Target, an HTH MarR-type domain-containing protein from Limosilactobacillus: MDDEIVELVIRFVHDLRMLSQRHPKYVMYGQGKIIRLLDQHPGVSQRELAELAALKPASLTETIERMERDGLVERQRDQQDRRIIRVKLTTLGQKRSQQLAKEHQRFQQALLNSLSVEEKQTLIQICQKLNTNLQALIERGIQK

Starting antibody Fv: VH: EVQLVESGGGLVQPGGSLRLSCAASGFFFSSYFMSWVRQAPGKGLEWVSVIRTSGSTYYADSVKGRFTISRHNSKNTLYLQMNSLRAEDTAVYYCARGPKHFDVWGQGTTVTVSS VL: DIVMTQSPSFLSASVGDRVTITCRASQGINNFLLAWYQQKPGKAPKLLIYAASKLHSGVPSRFSGSGSGTEFTLTISSLQPEDFATYYCQQSYSRSSWTFGQGTKLEIK

Folding the sequences together gives this model.
Amino acid sequence: MDDEIVELVIRFVHDLRMLSQRHPKYVMYGQGKIIRLLDQHPGVSQRELAELAALKPASLTETIERMERDGLVERQRDQQDRRIIRVKLTTLGQKRSQQLAKEHQRFQQALLNSLSVEEKQTLIQICQKLNTNLQALIERGIQK
Amino acid sequence: EVQLVESGGGLVQPGGSLRLSCAASGFFFSSYFMSWVRQAPGKGLEWVSVIRTSGSTYYADSVKGRFTISRHNSKNTLYLQMNSLRAEDTAVYYCARGPKHFDVWGQGTTVTVSS
Amino acid sequence: DIVMTQSPSFLSASVGDRVTITCRASQGINNFLLAWYQQKPGKAPKLLIYAASKLHSGVPSRFSGSGSGTEFTLTISSLQPEDFATYYCQQSYSRSSWTFGQGTKLEIK
């Protein structure tokens, strides 16, 4: 049973990632995640954005450079502290964020359509417990 | 149902120490920046400290060197260690979530510094 | 530090009135870094508006925010009984330079 649960979760996450790669419109991974974070947290620095996205700085920099070439974001040095680079959505980036939000909502409805309110609530609680257990393993290591 | 619940407030003498706790539930605590914000009786709000998801910490000048913010992600708990307490530290201390604006707040815990 | 000054400090108004509260920064700030909070006695603050004009989830549409540079406003288009509270603006330009306005207490006339 435990092996089956872990295998099913890994497979689900894997399939979800594959979907996101084929359809980058979904805000769960890649550029969609960055656009969502910039919409939710306007005015963050590039360094703060990397932390929020759980990405290495080099990986975020590559993604931001591509998005800048595509006209979705722009970078500006902070006027009071020029060591800080702030990232913001352009007008095109803001339109893309609105489109992604609509498509994400449709995706969420389709994905979760067969779940009852009680099942959704239980799933949230289960995921929170698993996250807490995983943080403990990260802190202590599995052998201890 | 996202919640933050502070505890550990109380009456303490000047120069004393106190440790506040904030229990988080209903979200992935490890994925959020967390702050302490305080409010002296009859006064406005004052940001105190933040801890980022990286573990980096920052403090208001009024508490730097005396207060230490920390977190235990495996316990969903934020802490504030307060040393060398002064009368002006008397306040309600709130735990708050967010990198730039605070979208979730606890109900606060009261710290009174008085002889 | 950037000083945030609210006006008025006290405001008396009737249910149904349109109310405007002003927040002035001591220097220009990026409007993405400005927020408004509501606080009732004995309760924690609640986020109303972030990025100067974006409504937080669940906040009634009678609340709106505007402004840029050094001057920002919070408007309540038609006061309701539950809107009598203290209101704070906040800037978050850097992690060590977060400041709140002194507050505006809104009371029943």

Antibody residues carry the prefix H: or L: and are numbered sequentially along each chain; unprefixed residues belong to the target. All structures and outcomes here were computed rather than measured, and real binding may differ.

The site had three parts. In the centre, the heavy-chain loops met a helix bearing Glu48, Glu51 and Leu52. To one side, CDR-H1 and the heavy framework lay along a helical stretch from Cys127 to Glu139. Elsewhere, the light chain covered the loop at Pro42 and Gly43 and reached Lys88 and Gln80.

## Mutant 1: H:28, H:52, H:54

The first mutant had isoleucine in place of H:Phe28, phenylalanine in place of H:Arg52 and aspartate in place of H:Ser54. H:Phe28, in CDR-H1, had rested against Cys127, Gln128 and Asn131. In CDR-H2, the arginine had formed a salt bridge with Glu51, and the serine a hydrogen bond.

Predicted affinity decreased sharply, and the starting design remained the current lead. No reliable pose emerged, but removing a positive charge and adding a negative one beside Glu51 was plausibly costly.

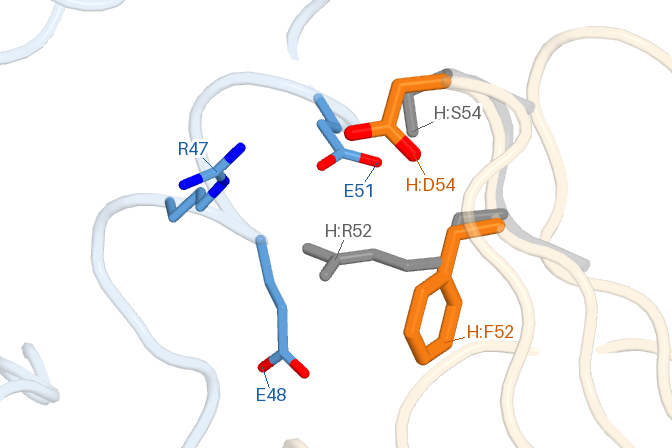
Phenylalanine in place of H:Arg52 and aspartate in place of H:Ser54, overlaid on the earlier pose, with old side chains gray, new ones orange and target Arg47, Glu48 and Glu51 blue. In every panel, a dashed line is a polar contact in that particular model; the text follows the consensus of the predictions, so the two can differ.

## Mutant 2: H:28, H:53, H:54

Tryptophan went in place of H:Phe28, phenylalanine in place of H:Thr53 and threonine in place of H:Ser54. H:Phe28 had lain on the Cys127 helix, while H:Thr53 had only grazed Glu51, the serine's partner.

This mutant ranked far lower and was dropped. It could not be placed with confidence, so crowding by the larger side chains was only a guess.

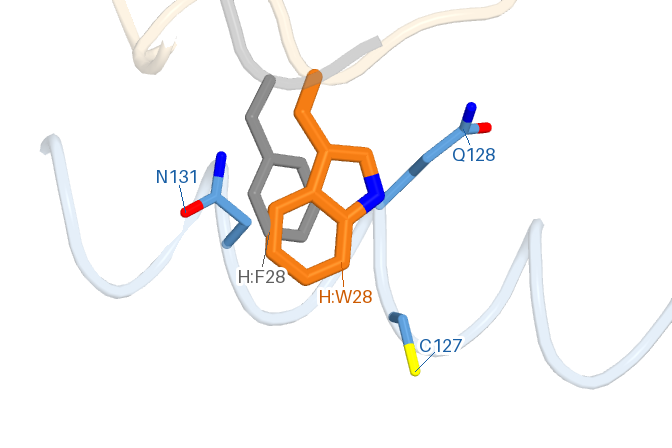
Tryptophan in place of H:Phe28, with Cys127, Gln128 and Asn131.

## Mutant 3: H:52, L:50

Histidine in place of H:Arg52 came with phenylalanine in place of L:Tyr50, a framework residue lying against Pro42. The arginine had paired with Glu51 but also sat near the positive Arg47.

The predicted effect was positive, and this became the current lead. H:His52 kept contact with Glu48 and hydrogen-bonded to Glu51, while L:Phe50 still covered Pro42. H:Pro99 now reached Val44, L:Leu33 reached Arg86, and L:Tyr93 bonded to the Gln79 backbone. Histidine may have satisfied Glu51 without repelling Arg47, though neither substitution was tested alone.

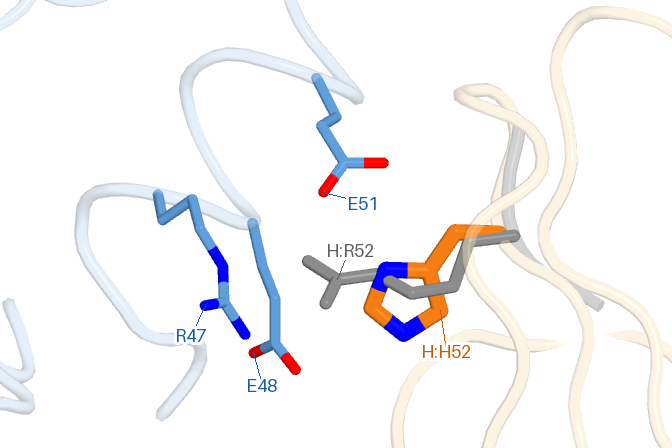
Histidine in place of H:Arg52, with Arg47, Glu48 and Glu51.

## Mutant 4: H:33, H:58, L:93

Next came methionine in place of H:Phe33, aspartate in place of H:Tyr58 and phenylalanine in place of L:Tyr93. H:Phe33 had lain across Glu48, Glu51 and Leu52, and H:Tyr58 had brushed Arg47. L:Tyr93, in CDR-L3, had touched Asp78 and Gln80 and hydrogen-bonded with Gln79 and Arg86.

The mutant was expected to be a much weaker binder and was set aside. Its pose was uncertain; losing the central ring or the L:Tyr93 hydroxyl could have contributed.

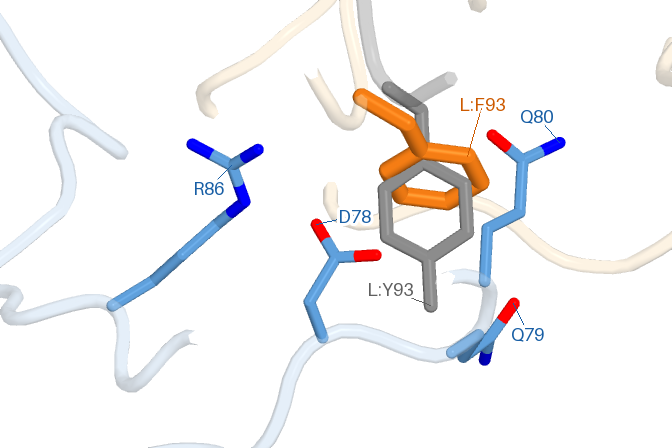
Phenylalanine in place of L:Tyr93, with Asp78, Gln79, Gln80 and Arg86.

## Mutant 5: H:33, L:30

Valine in place of H:Phe33, the ring on the central helix, was paired with tyrosine in place of L:Asn30, a CDR-L1 residue that scarcely reached Gln76.

Predicted affinity fell steeply, leaving the current lead unchanged. There was no dependable pose to inspect, but valine was perhaps too short to span the surface from Glu48 to Leu52.

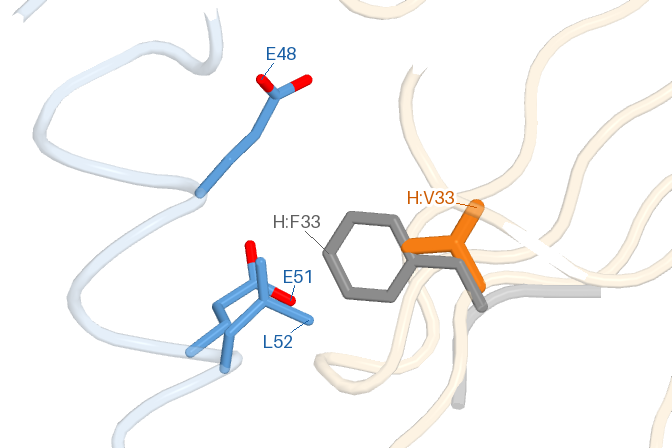
Valine in place of H:Phe33, overlaid on the earlier pose, with Glu48, Glu51 and Leu52.

## Mutant 6: H:30, L:29, L:94

This mutant carried histidine in place of H:Ser30, valine in place of L:Ile29 and glycine in place of L:Ser94. H:Ser30 had touched Gln135, L:Ile29 had no consistent target contact, and L:Ser94 had skimmed Gln80.

It ranked higher, and all three substitutions were kept. H:His30 hydrogen-bonded to Asn131 and Gln135, suggesting that a longer polar side chain could bridge these amides. Neither new light-chain residue made steady contact, although they may have reshaped their loops: the L:Tyr93 backbone lost its bond to Arg86, and L:Arg95 left Ile84.

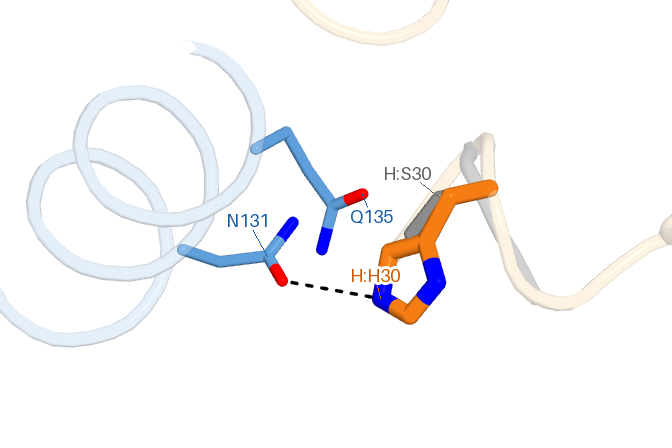
Histidine in place of H:Ser30, with Asn131 and Gln135.

## Mutant 7: H:28, H:33, L:93

Three aromatics changed, with methionine in place of H:Phe28, tryptophan in place of H:Phe33 and arginine in place of L:Tyr93. They had contacted the Cys127 helix, the central helix, and Asp78 and Gln80, respectively.

The predicted effect was negative, so the current lead stood. H:Trp33 preserved the ring's contacts, but H:Met28 had no steady partner and L:Arg93 retained only Gln80. Hydrogen bonds from H:Gly26 to Gln128 and H:His30 to Asn131 disappeared. A loosened CDR-H1 may have outweighed gains such as a salt bridge between L:Arg95 and Glu51.

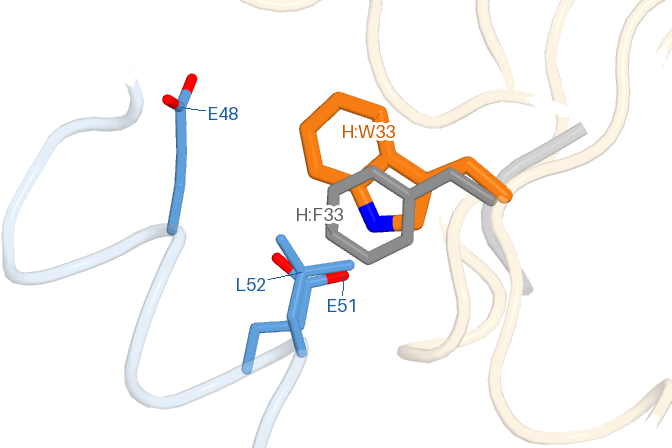
Tryptophan in place of H:Phe33, with Glu48, Glu51 and Leu52.

## Mutant 8: L:54, L:93

Tyrosine went in place of L:Lys54, and valine in place of L:Tyr93. The CDR-L2 lysine had held Asp39 by a salt bridge and a bond to its backbone; L:Tyr93 had leaned on Asp78 and Gln80.

The pair ranked far lower and was discarded. L:Tyr54 merely brushed Gln94, L:Val93 kept only Gln80, and backbone bonds from H:Gly26 to Gln128 and H:Ser54 to Glu51 were lost. Giving up the charge pair with Asp39 was a likely contributor.

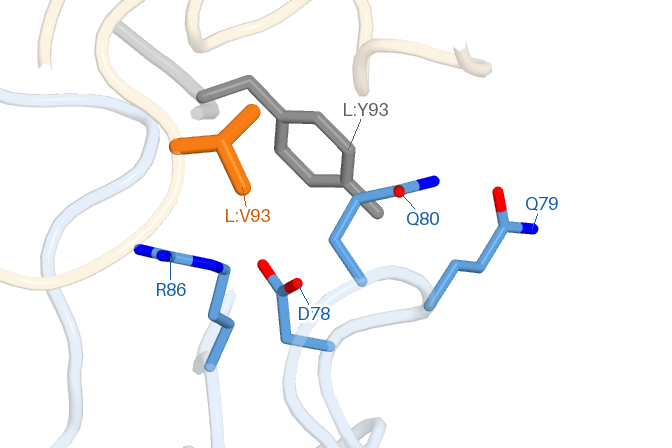
Valine in place of L:Tyr93, with Asp78, Gln79, Gln80 and Arg86.

## Mutant 9: H:28, L:30, L:32

Here leucine stood in place of H:Phe28, tyrosine in place of L:Asn30 and isoleucine in place of L:Phe32. H:Phe28 had spanned Cys127, Gln128 and Asn131, L:Asn30 had no steady contact, and L:Phe32 had covered Pro42, Gly43 and Lys88.

Predicted affinity decreased, and none was retained. H:Leu28 touched only Asn131 and L:Ile32 only Gly43, while L:Tyr30 made glancing contacts around Gln76. The branched side chains apparently covered less surface than the rings had.

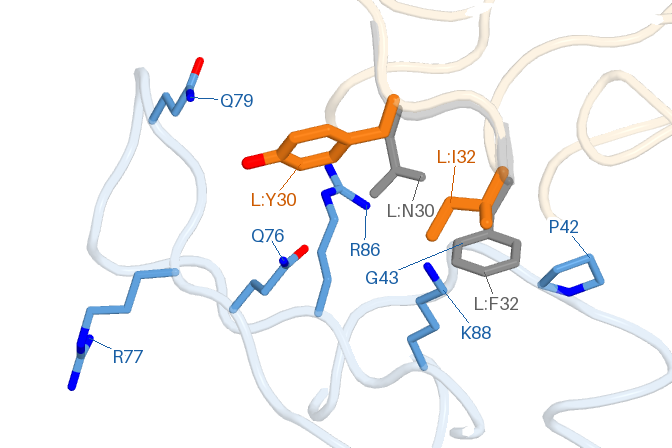
Isoleucine in place of L:Phe32 and tyrosine in place of L:Asn30, with target residues including Pro42, Gly43, Gln76 and Lys88.

## Mutant 10: L:32

The sole substitution was glutamate in place of L:Phe32, the ring against Pro42, Gly43 and Lys88.

Expected to be a stronger binder, this mutant became the current lead. L:Glu32 still lay against Pro42 and Lys88 and added a hydrogen bond to the Gly43 backbone, although L:Lys54 lost its bond to the Asp39 backbone. Unlike isoleucine, glutamate seemed to preserve the ring's reach. Its charge may also have suited Lys88, though no salt bridge appeared.

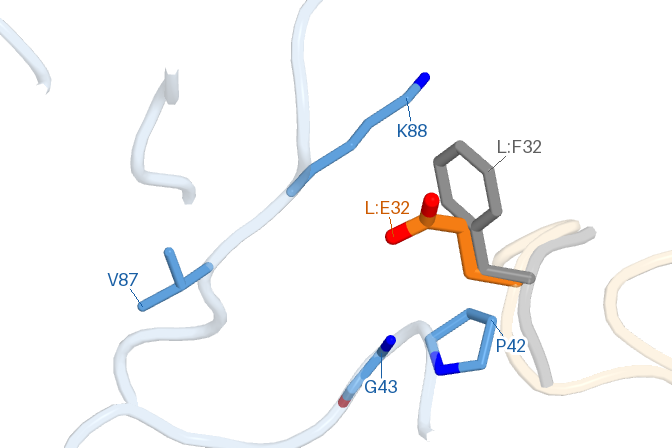
Glutamate in place of L:Phe32, with Pro42, Gly43, Val87 and Lys88.

## Mutant 11: H:26, H:54, L:33

Histidine in place of H:Gly26 accompanied glutamine in place of H:Ser54 and tyrosine in place of L:Leu33. The glycine had lightly touched Gln128, the serine had bonded to Glu51 through both backbone and side chain, and the leucine had sat against Gly43 and Arg86.

The predicted effect was strongly negative, and the current lead stayed. Each substitution added bulk, possibly more than would fit, but without a trustworthy pose the cause remained open.

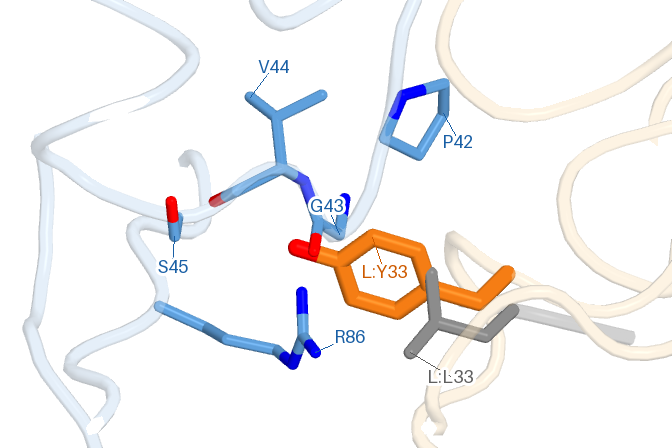
Tyrosine in place of L:Leu33, overlaid on the earlier pose, with Pro42 through Ser45 and Arg86.

## Mutant 12: H:52, L:50

Tyrosine was put in place of both H:His52, which had hydrogen-bonded to Glu51, and L:Phe50, which had covered Pro42.

The mutant ranked lower and was not kept. H:Tyr52 touched both glutamates but bonded to Glu48 instead. H:Thr53 gained a backbone bond to Glu51, H:Pro99 lost Leu52, and L:Tyr50 stayed on Pro42. The larger ring at H:52 may have shifted the central packing, but these positions again changed together, so their effects could not be separated.

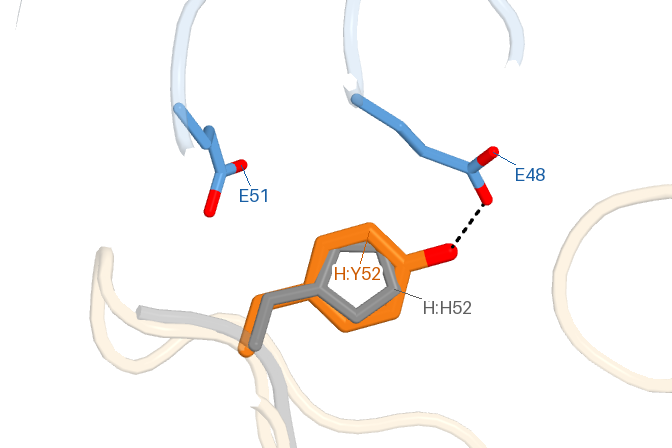
Tyrosine in place of H:His52, with Glu48 and Glu51.

## Mutant 13: L:95, L:96, L:97

CDR-L3 received aspartate in place of L:Arg95, threonine in place of L:Ser96 and glycine in place of L:Ser97. The arginine had sat near the similarly charged Arg83; neither serine had steadily touched the target.

Predicted affinity increased, and all three were carried forward. L:Asp95 formed a salt bridge with Arg47, which also gained a hydrogen bond with H:Tyr58. The charge reversal probably helped, despite the nearby Glu48 and Asp81. L:Thr96 and L:Gly97 made no lasting contact but could have altered the loop's shape.

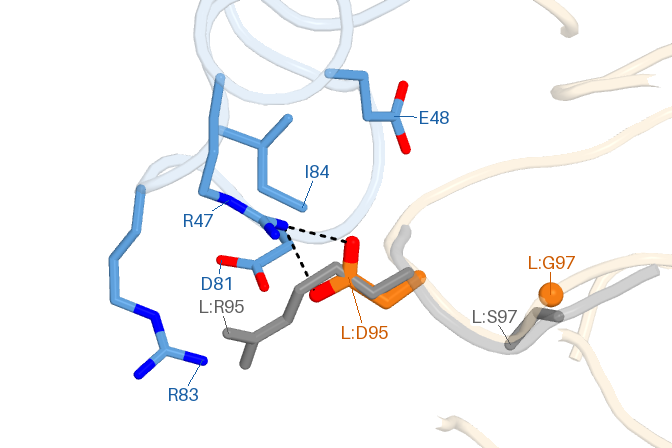
Aspartate in place of L:Arg95 and glycine in place of L:Ser97, with Arg47, Glu48, Asp81, Arg83 and Ile84.

## Mutant 14: H:26, L:94

Asparagine went in place of H:Gly26, at the edge of Gln128, and tryptophan in place of L:Gly94, whose backbone by now hydrogen-bonded to Asp78 and Arg86.

This was expected to be a far weaker binder, and the current lead was retained. No convincing pose was found; tryptophan may have prevented the close approach those backbone bonds needed.

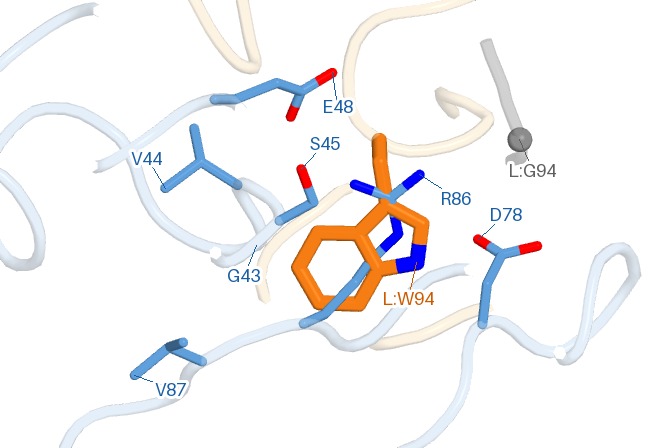
Tryptophan in place of L:Gly94, overlaid on the earlier pose, with target residues including Glu48, Asp78 and Arg86.

## The final design and the target's preferences

Mutant 13 was the best overall and ranked far higher than the start, combining the substitutions of mutants 3, 6, 10 and 13.

Its sequence: VH: EVQLVESGGGLVQPGGSLRLSCAASGFFFHSYFMSWVRQAPGKGLEWVSVIHTSGSTYYADSVKGRFTISRHNSKNTLYLQMNSLRAEDTAVYYCARGPKHFDVWGQGTTVTVSS VL: DIVMTQSPSFLSASVGDRVTITCRASQGVNNELLAWYQQKPGKAPKLLIFAASKLHSGVPSRFSGSGSGTEFTLTISSLQPEDFATYYCQQSYGDTGWTFGQGTKLEIK

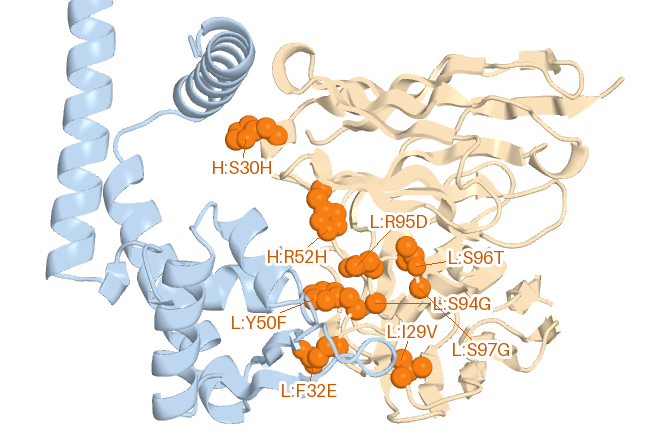
The final complex, with the target pale blue, the antibody pale orange and side chains that differ from the start as orange spheres.

On the central helix, the predictions favored phenylalanine at H:33, compact hydrogen-bonding residues at H:52 and H:54 for Glu51, and aspartate at L:95 for Arg47. H:Lys100, never varied, paired with Glu48. Along the Cys127 helix, they favored phenylalanine at H:28 and histidine at H:30, supported by framework hydrogen bonds to Thr132 and Glu139. Around Pro42, they favored L:Glu32, L:Leu33 and L:Phe50, with L:Lys54 facing Asp39, and near Asp78 and Gln80, L:Tyr93 followed by glycine.

The predictions disfavored mutants that traded the rings at H:28, H:33 or L:93 for nonaromatic side chains, removed the lysine facing Asp39, or added bulk at H:26, H:54, L:33 or L:94. Only glutamate at L:32 was tested alone, so the other preferences remained inferences from combined substitutions.